Designing a minibinder for a Sutterella death-on-curing toxin

The starting design is a helical minibinder of 94 residues, set against a type II toxin-antitoxin system death-on-curing family toxin from Sutterella, or possibly one domain of it.

Target sequence: MTACIRHLAAEEIIRVHDLAVEVFGGLPGVVSQGKVEALIARVINFSAYEGIDDLYALAAMYCIAIARGHVFSDGNKRASMNSAILFLLRNGVRLRSVPGLDDVIVRTAAGEMRLPELAEYFRKMPQTVLRR

Starting binder: DPRKSFKKLLKKMRKELEKLEDNKEEKKEVKEILNEASDFFIRLELFIEEAEEEEEEEEEEIWEDFDEDYEEIIKKMKKLGKKYPNYSFLKEFE

Here is the predicted structure of the unmutated complex.
């Protein structure tokens, strides 16, 4: 691997959540930055322990962790998906469309969407791979 | 600023839609396109913000990737506005 994987900072995940609440509506969350930081650390640590360096698997890990982590009062589902999208973008993958987003978000939050399945969903989305 | 105008319009449309207790099927159809437009806007904002931080692309270049999706969303909004004249907020894209 010639490039390091770039992970998200807590403030970026919070920004993603706030943007979605602004547009979709919902209660502004009471967010502990420390809880979001702990969530990110768990993703990074699990990735390192399992030896996962597949961008789409890591994006799925962010999505699952945020969707199920209850770090926001409202809007966890969209915050999870948009954080995964930002992670992929940060690492050179620009997703072009999100067909069936509502269904994927609901299934992810309900525990019906497993890591490999979600990773494959992201891998098969229309996308532009940037040269970085 | 087109992005600020688009955001304001989406927020207005969602607020108006939530007040309606009328035809459940019509409301669902409008909500689906509004959700699609809202997700498009959020992704565009994130891409523009990331590009500005990386100084890699200008906003205009990012729009080139999204023009077709935007036009399709506008087309869907116009079609629904003709189909459901009572949803007057749909005509603001005209």
């Amino acid at each position: 691997m010639t490039a390091c994987i770039r992970h998200l900072a807590a403030e970026e995940i919070i920004r993603v959540h706030d943007l979605a609440v602004e547009v979709f509506g919902g209660l502004p969350g009471v967010v502990s930055q420390g809880k979001v930081e702990a969530l990110i650390a768990r993703v990074i640590n699990f990735s390192a322990y399992e030896g996962i360096d597949d961008l789409y698997a890591l994006a799925a890990m962010y999505c699952i962790a945020i969707a199920r982590g209850h770090v926001f009062s409202d809007g966890n589902k969209r915050a999870s998906m948009n954080s995964a999208i930002l992670f992929l973008l940060r690492n050179g993958v620009r997703l072009r469309s999100v067909p069936g987003l509502d269904d994927v978000i609901v299934r992810t939050a309900a525990g019906e969407m497993r890591l490999p399945e979600l990773a494959e969903y992201f891998r098969k989305m229309p996308q532009t791979v940037l040269r970085r | 600023d087109p992005r600020k105008s688009f955001k304001k319009l989406l927020k207005k449309m969602r607020k108006e839609l939530e007040k309606l207790e009328d035809n459940k099927e019509e409301k669902k159809e409008v909500k689906e396109i509004l959700n699609e437009a809202s997700d498009f806007f959020i992704r565009l904002e994130l891409f523009i913000e990331e590009a500005e931080e990386e100084e890699e692309e200008e906003e205009e270049e990012i729009w080139e990737d999204f023009d077709e999706d935007y036009e399709e969303i506008i087309k869907k909004m116009k079609k629904l506005g003709k189909k459901y004249p009572n949803y007057s907020f749909l005509k603001e894209f005209e």

The binder's second helix lies across the target's Val16, Leu19, Ala20, Val23 and Phe24 and continues to its Ile85 and Leu89. Helix 1 touches one edge of this surface, while acidic binder residues pair with surrounding target arginines. Every structure and outcome here is computed by prediction, with nothing measured in an assay. All mutations are in the binder, and each design is compared with its parent, the best design so far.

1. The first design combines p.Arg14Met, p.Phe47Arg and p.Asp65Ser. Arg14 touches the target's Val23 backbone and Phe24, Phe47 rests on its Ile85, Leu89 and Arg94, and Asp65 pairs with that arginine. Is this variant predicted to hold on as well as before? No, far less well. Met14 loses the backbone hydrogen bond, Arg47 keeps only target Leu89, and Ser65 trades its salt bridge for a backbone hydrogen bond. Adding positive charge and removing negative charge near target Arg94 may be costly, though no mutation is isolated.

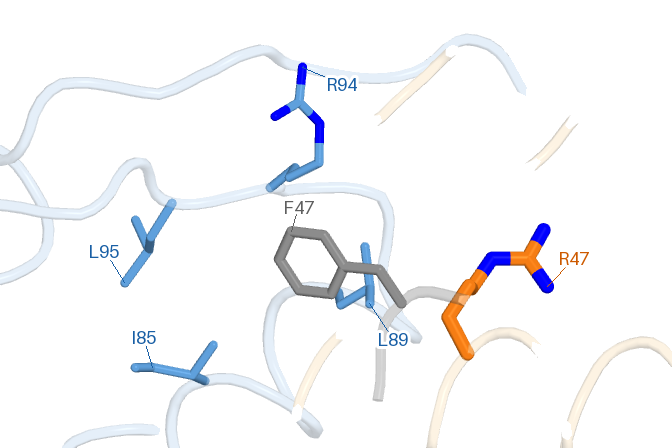
The p.Phe47Arg site with target Ile85, Leu89, Arg94 and Leu95, showing the old side chain in gray, the new in orange and the target's residues in blue. Each close-up shows one of several predicted models, with close polar atoms joined by dashes; the text follows the consensus of the predictions, so the two can differ.

2. In a binder loop, p.Glu56Val replaces a salt bridge partner of target Arg132. Does the variant show enhanced predicted affinity? No, it is comparable. Val56 only grazes target Leu130, while binder Glu57 picks up target Arg131. The original pair seems dispensable, perhaps because a neighbor compensates.

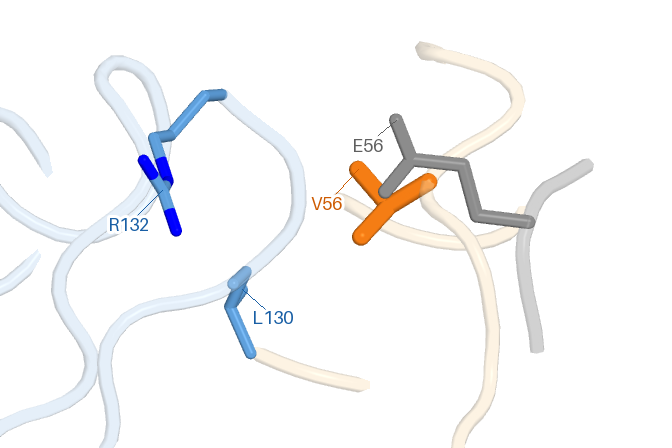
The p.Glu56Val site with target Leu130 and Arg132.

3. With p.Phe47Tyr, the ring lying on target Ile85, Leu89 and Arg94 gains a hydroxyl. Does the modelled binder become less sticky? No, it is about equally sticky. Tyr47 preserves the packing and hydrogen-bonds to the backbone of target Leu95. That bond may merely repay the cost of taking the hydroxyl out of water.

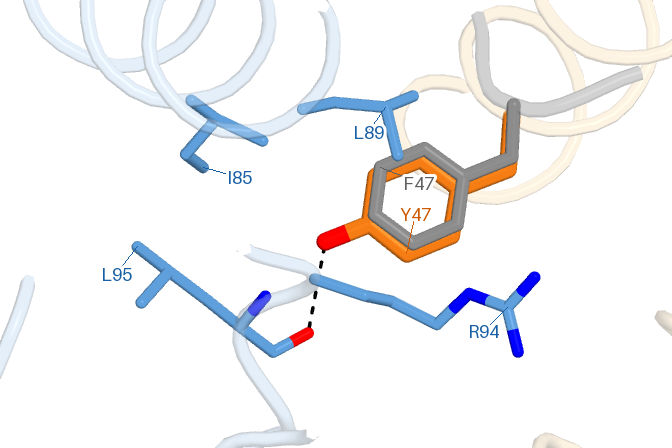
The p.Phe47Tyr site with target Ile85, Leu89, Arg94 and Leu95.

4. In helix 3, p.Glu71Lys reverses the charge of a residue with no steady target contact. Is it predicted to bind more strongly? No, it appears comparable. Lys71 finds no lasting partner either, which probably explains why its charge matters so little.

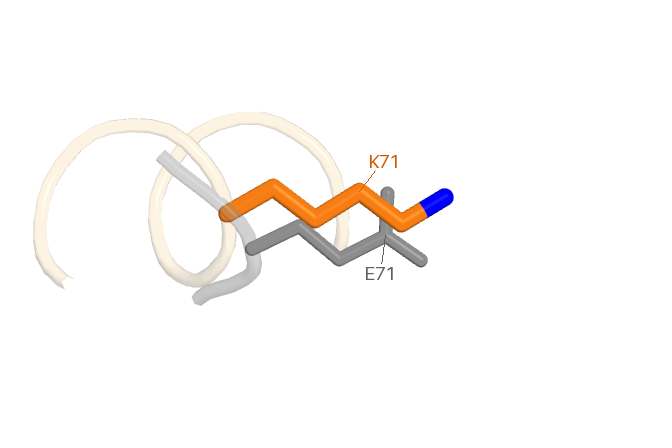
The p.Glu71Lys site, with no target residue close enough to draw.

5. Helix 2 receives p.Asp39Asn, p.Glu45Gln and p.Glu50Asp. Asp39 touches target Phe24 and Leu101 and pairs with Arg78, near the target's Asp102. Glu45 lies on target Leu19, and Glu50 meets target Leu89 and Arg90, near Glu12. Which is predicted to bind more strongly, variant or parent? Neither; they look equivalent. Asn39 retains only target Phe24, Gln45 stays on Leu19, and Asp50 pairs with Arg90 and Arg132. Relief from like charges may offset the lost salt bridge.

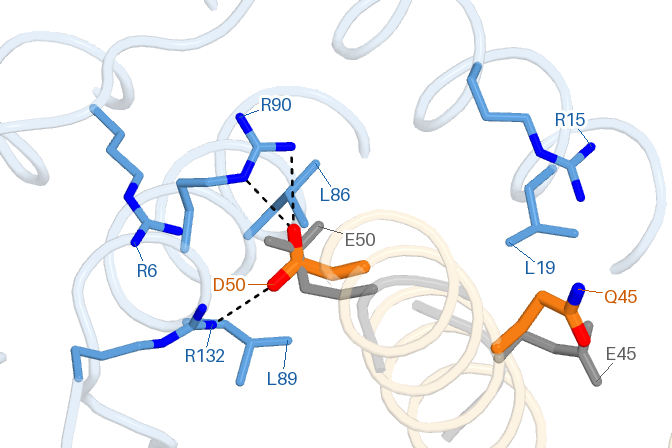
The p.Glu50Asp and p.Glu45Gln sites with target residues including Leu19, Leu89, Arg90 and Arg132.

6. Next come p.Leu46Val, p.Asp65Glu and p.Asp69Glu. Leu46 sits against target Val16 and Leu19, Asp65 pairs with target Arg94, and Asp69 brushes target Arg96. Do these mutations hurt or help predicted binding? They help, and all three are carried forward in the new parent. Val46 fits against target Arg15, Val16 and Leu86. Both glutamates pair with target Arg94, and Glu65 also reaches Thr128 and Leu130. A compact side chain may seat helix 2 better, and longer acids may reach further, but the credit cannot be divided.

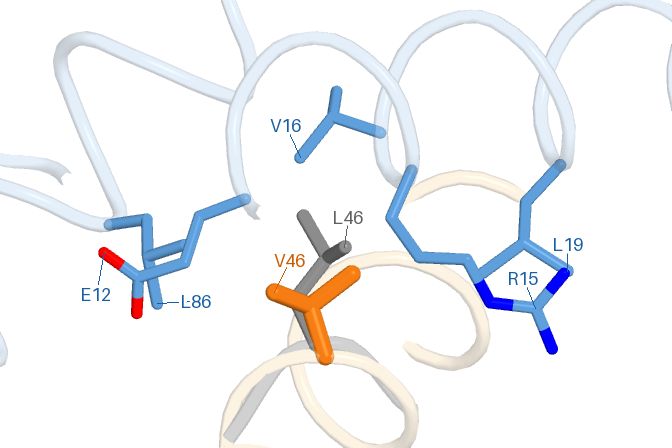
The p.Leu46Val site with target Glu12, Arg15, Val16, Leu19 and Leu86, the old binder laid onto the new pose.

7. This design carries p.Leu10Lys, p.Phe41Tyr and p.Glu61Leu. Leu10 and Phe41 both press on target Val23, and Glu61 lies against target Leu130. Is the predicted hold as good as before? No, it is much weaker. The binder shifts: Lys10 still meets target Val23, Tyr41 only skims Leu19 and Val23, and Leu61 has no steady contact. Polar groups may suit the greasy valine poorly, although losing Glu61 could also contribute.

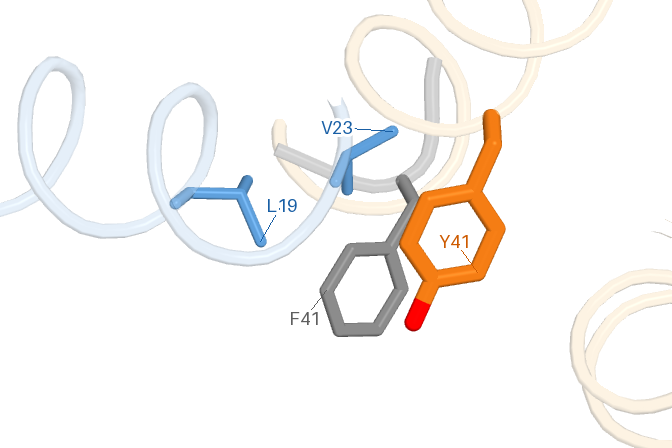
The p.Phe41Tyr site with target Leu19 and Val23.

8. Now consider p.Asn35Tyr, p.Asp39His and p.Glu61Ile. Asn35 and Asp39 flank target Phe24, with Asp39 also engaging the target's Arg78, Met81 and Asn82, while Glu61 touches target Leu130. Is predicted affinity enhanced? No, it is greatly diminished. Tyr35 and His39 both reach target Asp102, the salt bridge to Arg78 disappears, and Ile61 stays on Leu130. Design 5 tolerates losing that bridge, so crowding by the new rings or the change at position 61 seems a likelier cause.

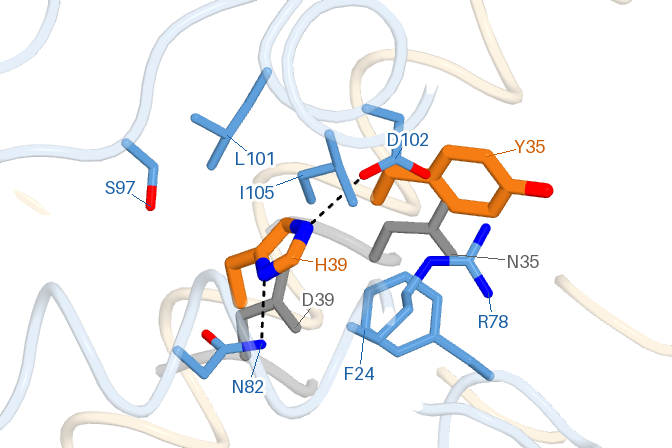
The p.Asp39His and p.Asn35Tyr sites with target residues including Phe24, Arg78, Asn82 and Asp102.

9. Larger aromatics arrive with p.Lys7Tyr, p.Val46Phe and p.Phe47Trp. Lys7 pairs with target Glu22 and touches Val23, Val46 meets target Arg15, Val16 and Leu86, and Phe47 rests on target Leu89. Does the binder become less sticky in the prediction? Yes, less sticky. Tyr7 keeps the packing without the salt bridge, Phe46 meets target Val16, Asn82 and Leu86, and Trp47 remains on Leu89. The pose moves, suggesting that the added bulk may displace helix 2.

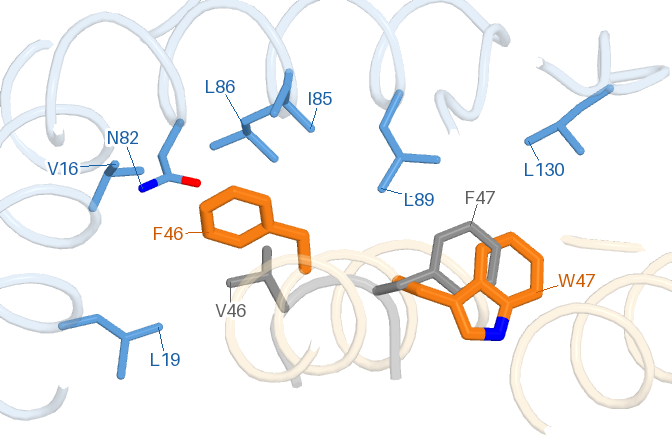
The p.Val46Phe and p.Phe47Trp sites with target residues including Val16, Asn82, Leu86 and Leu89, the old binder laid onto the new pose.

10. On its own, p.Glu50Leu removes an acid lying near the like charge of target Glu12. Is stronger binding predicted? No, it appears comparable. Leu50 settles against target Glu11, Glu12 and Arg15, while binder Phe47 loses target Leu89. Any relief from repulsion may be cancelled by that loss.

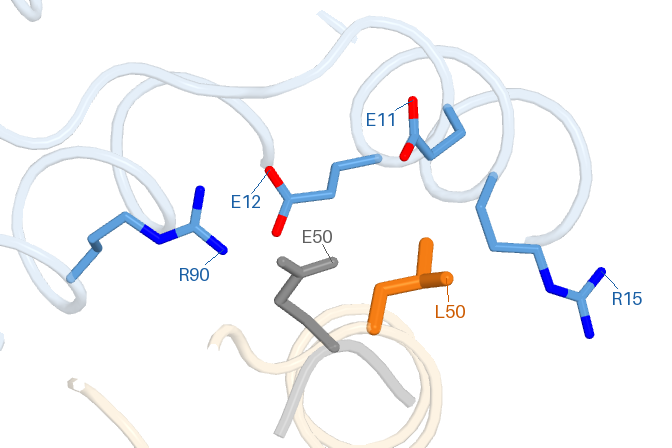
The p.Glu50Leu site with target Glu11, Glu12, Arg15 and Arg90.

11. The mutation p.Glu61Lys reverses the charge resting against target Leu130. Which should bind more strongly according to the prediction, variant or parent? The parent. Lys61 scarcely reaches target Thr128, and binder Arg43 lets go of target Asn82. An acid may suit this arginine-rich end of the target, which would also fit designs 7 and 8, though Glu61 shows no salt bridge to confirm it.

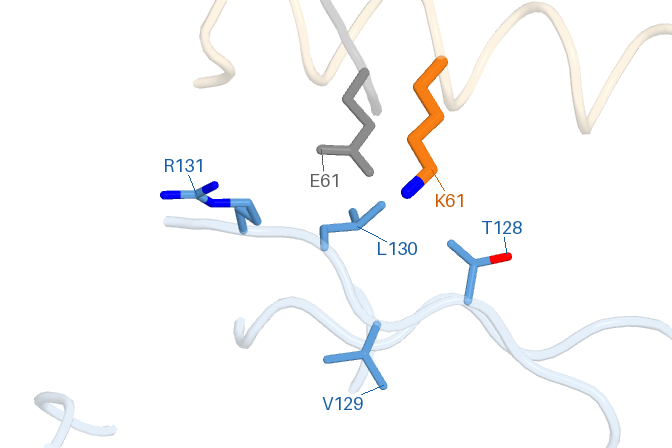
The p.Glu61Lys site with target Thr128, Val129, Leu130 and Arg131.

12. With p.Ser38His, a ring replaces the small side chain against target Phe24. Does this hurt or help predicted binding? It hurts badly. His38 touches both target Val23 and Phe24, but the binder shifts and its Arg14 leaves Phe24. There is probably too little room here for a ring.

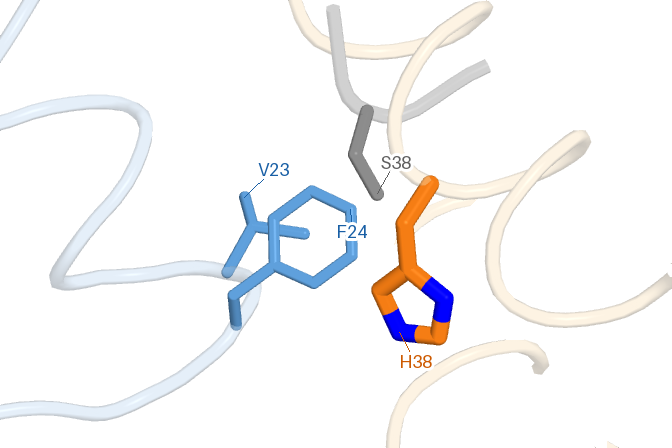
The p.Ser38His site with target Val23 and Phe24.

13. This design joins p.Lys7Leu, p.Ile42Leu and p.Glu65Asp. Lys7 pairs with target Glu22, Ile42 nestles among target Val16, Leu19, Ala20 and Phe24, and Glu65 pairs with target Arg94. Is it expected to hold on as well as before? No, less well. Leu7 loses the salt bridge, Leu42 exchanges target Val16 and Phe24 for Val23, and Asp65 pairs with both Arg94 and Arg96. The missing lysine or the altered branching at position 42 could be responsible.

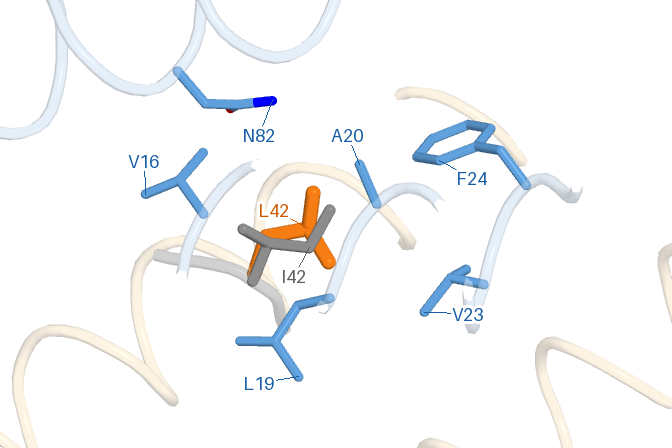
The p.Ile42Leu site with target Val16, Leu19, Ala20, Val23, Phe24 and Asn82.

14. Here the mutations are p.Ile42Gln, p.Phe47Tyr and p.Glu50Val. Ile42 occupies the hydrophobic patch around target Ala20, Phe47 touches target Leu89, and Glu50 sits near target Glu12. Does computed affinity rise? No, it falls sharply. In a shifted pose, Gln42 hydrogen-bonds to target Asn82 and the Val16 backbone but loses Phe24. Tyr47 again reaches the target's Leu95 backbone, and Val50 touches Leu89. Since tyrosine at 47 and leucine at 50 are each tolerated alone, the polar glutamine in a greasy site is the leading suspect.

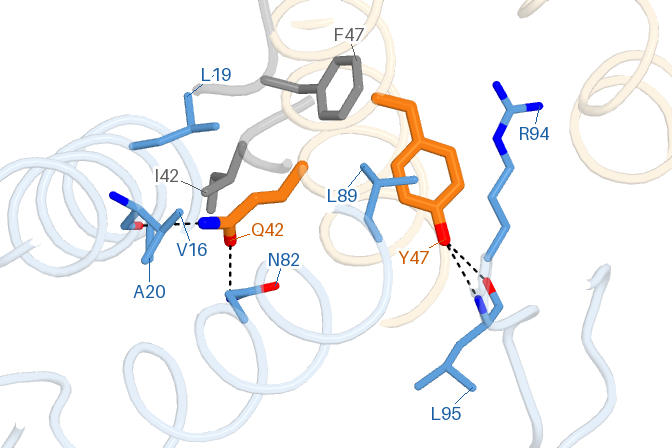
The p.Ile42Gln and p.Phe47Tyr sites with target residues including Val16, Ala20, Asn82, Leu89 and Leu95.

15. In helix 2, p.Glu53Lys reverses a charge that has no steady target contact in the parent. Does the modelled binder become less sticky? No, it becomes stickier, and this design is the new parent. Lys53 forms a salt bridge with target Glu12, despite lying near Arg90. The pose adjusts, and binder Arg43 hydrogen-bonds to the backbone of target Leu95 and Arg96. The new charge pair probably helps, perhaps together with this reseating.

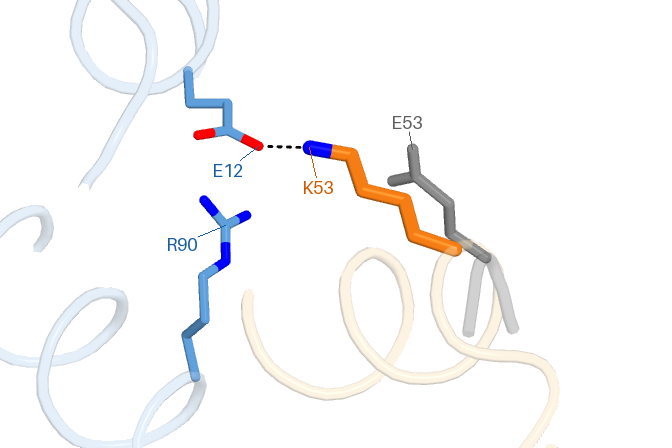
The p.Glu53Lys site with target Glu12 and Arg90, the old binder laid onto the new pose.

16. By itself, p.Glu65Asp shortens the acid paired with target Arg94. Is the variant predicted to bind more strongly? No, it appears comparable. Asp65 pairs with target Arg94 and Arg96, while binder Glu57 loses Arg94. Either acid seems adequate, which points to the other mutations in design 13 as the cause of its decline.

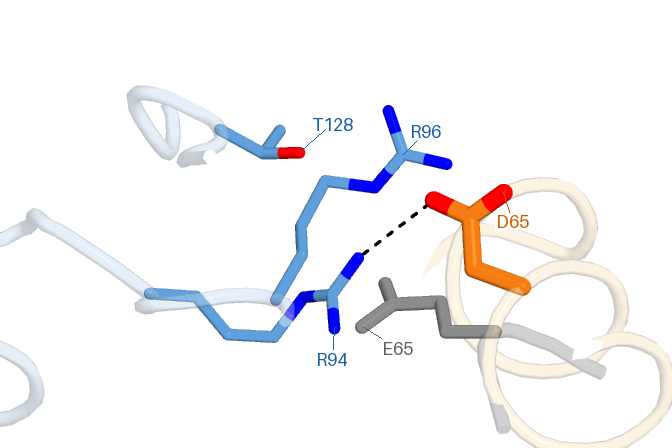
The p.Glu65Asp site with target Arg94, Arg96 and Thr128.

The best design overall is design 15, carrying p.Leu46Val, p.Glu53Lys, p.Asp65Glu and p.Asp69Glu. It is predicted to bind better than the start, with a confidently modelled interface.

Final binder: DPRKSFKKLLKKMRKELEKLEDNKEEKKEVKEILNEASDFFIRLEVFIEEAEKEEEEEEEEIWEEFDEEYEEIIKKMKKLGKKYPNYSFLKEFE

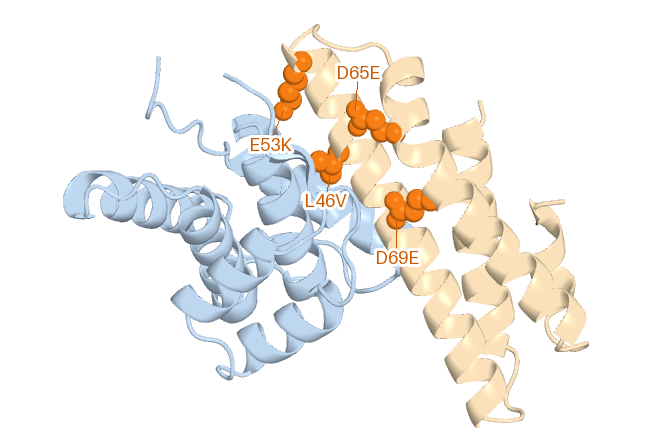
The whole final complex, with the target pale blue, the binder pale orange and side chains that differ from the start as orange spheres.

For this target, the predictions favor a helix fitted closely to the hydrophobic surface from its Leu19 and Phe24 to its Leu86 and Leu89. On the binder, that means a small residue at 38 and phenylalanine or tyrosine at 47. It probably also means isoleucine at 42, valine at 46, and nonpolar residues at 10 and 41, although these are varied only in combinations.

Around that core, the predictions favor lysine at binder position 53 facing target Glu12, either acid at 65 facing target Arg94, glutamate at 61, and possibly lysine at 7 facing target Glu22. Binder positions 50, 56 and 71 appear tolerant. They disfavor a ring at 38, lysine at 61 and, less certainly, extra bulk or polar groups within the core, even when these bring new contacts.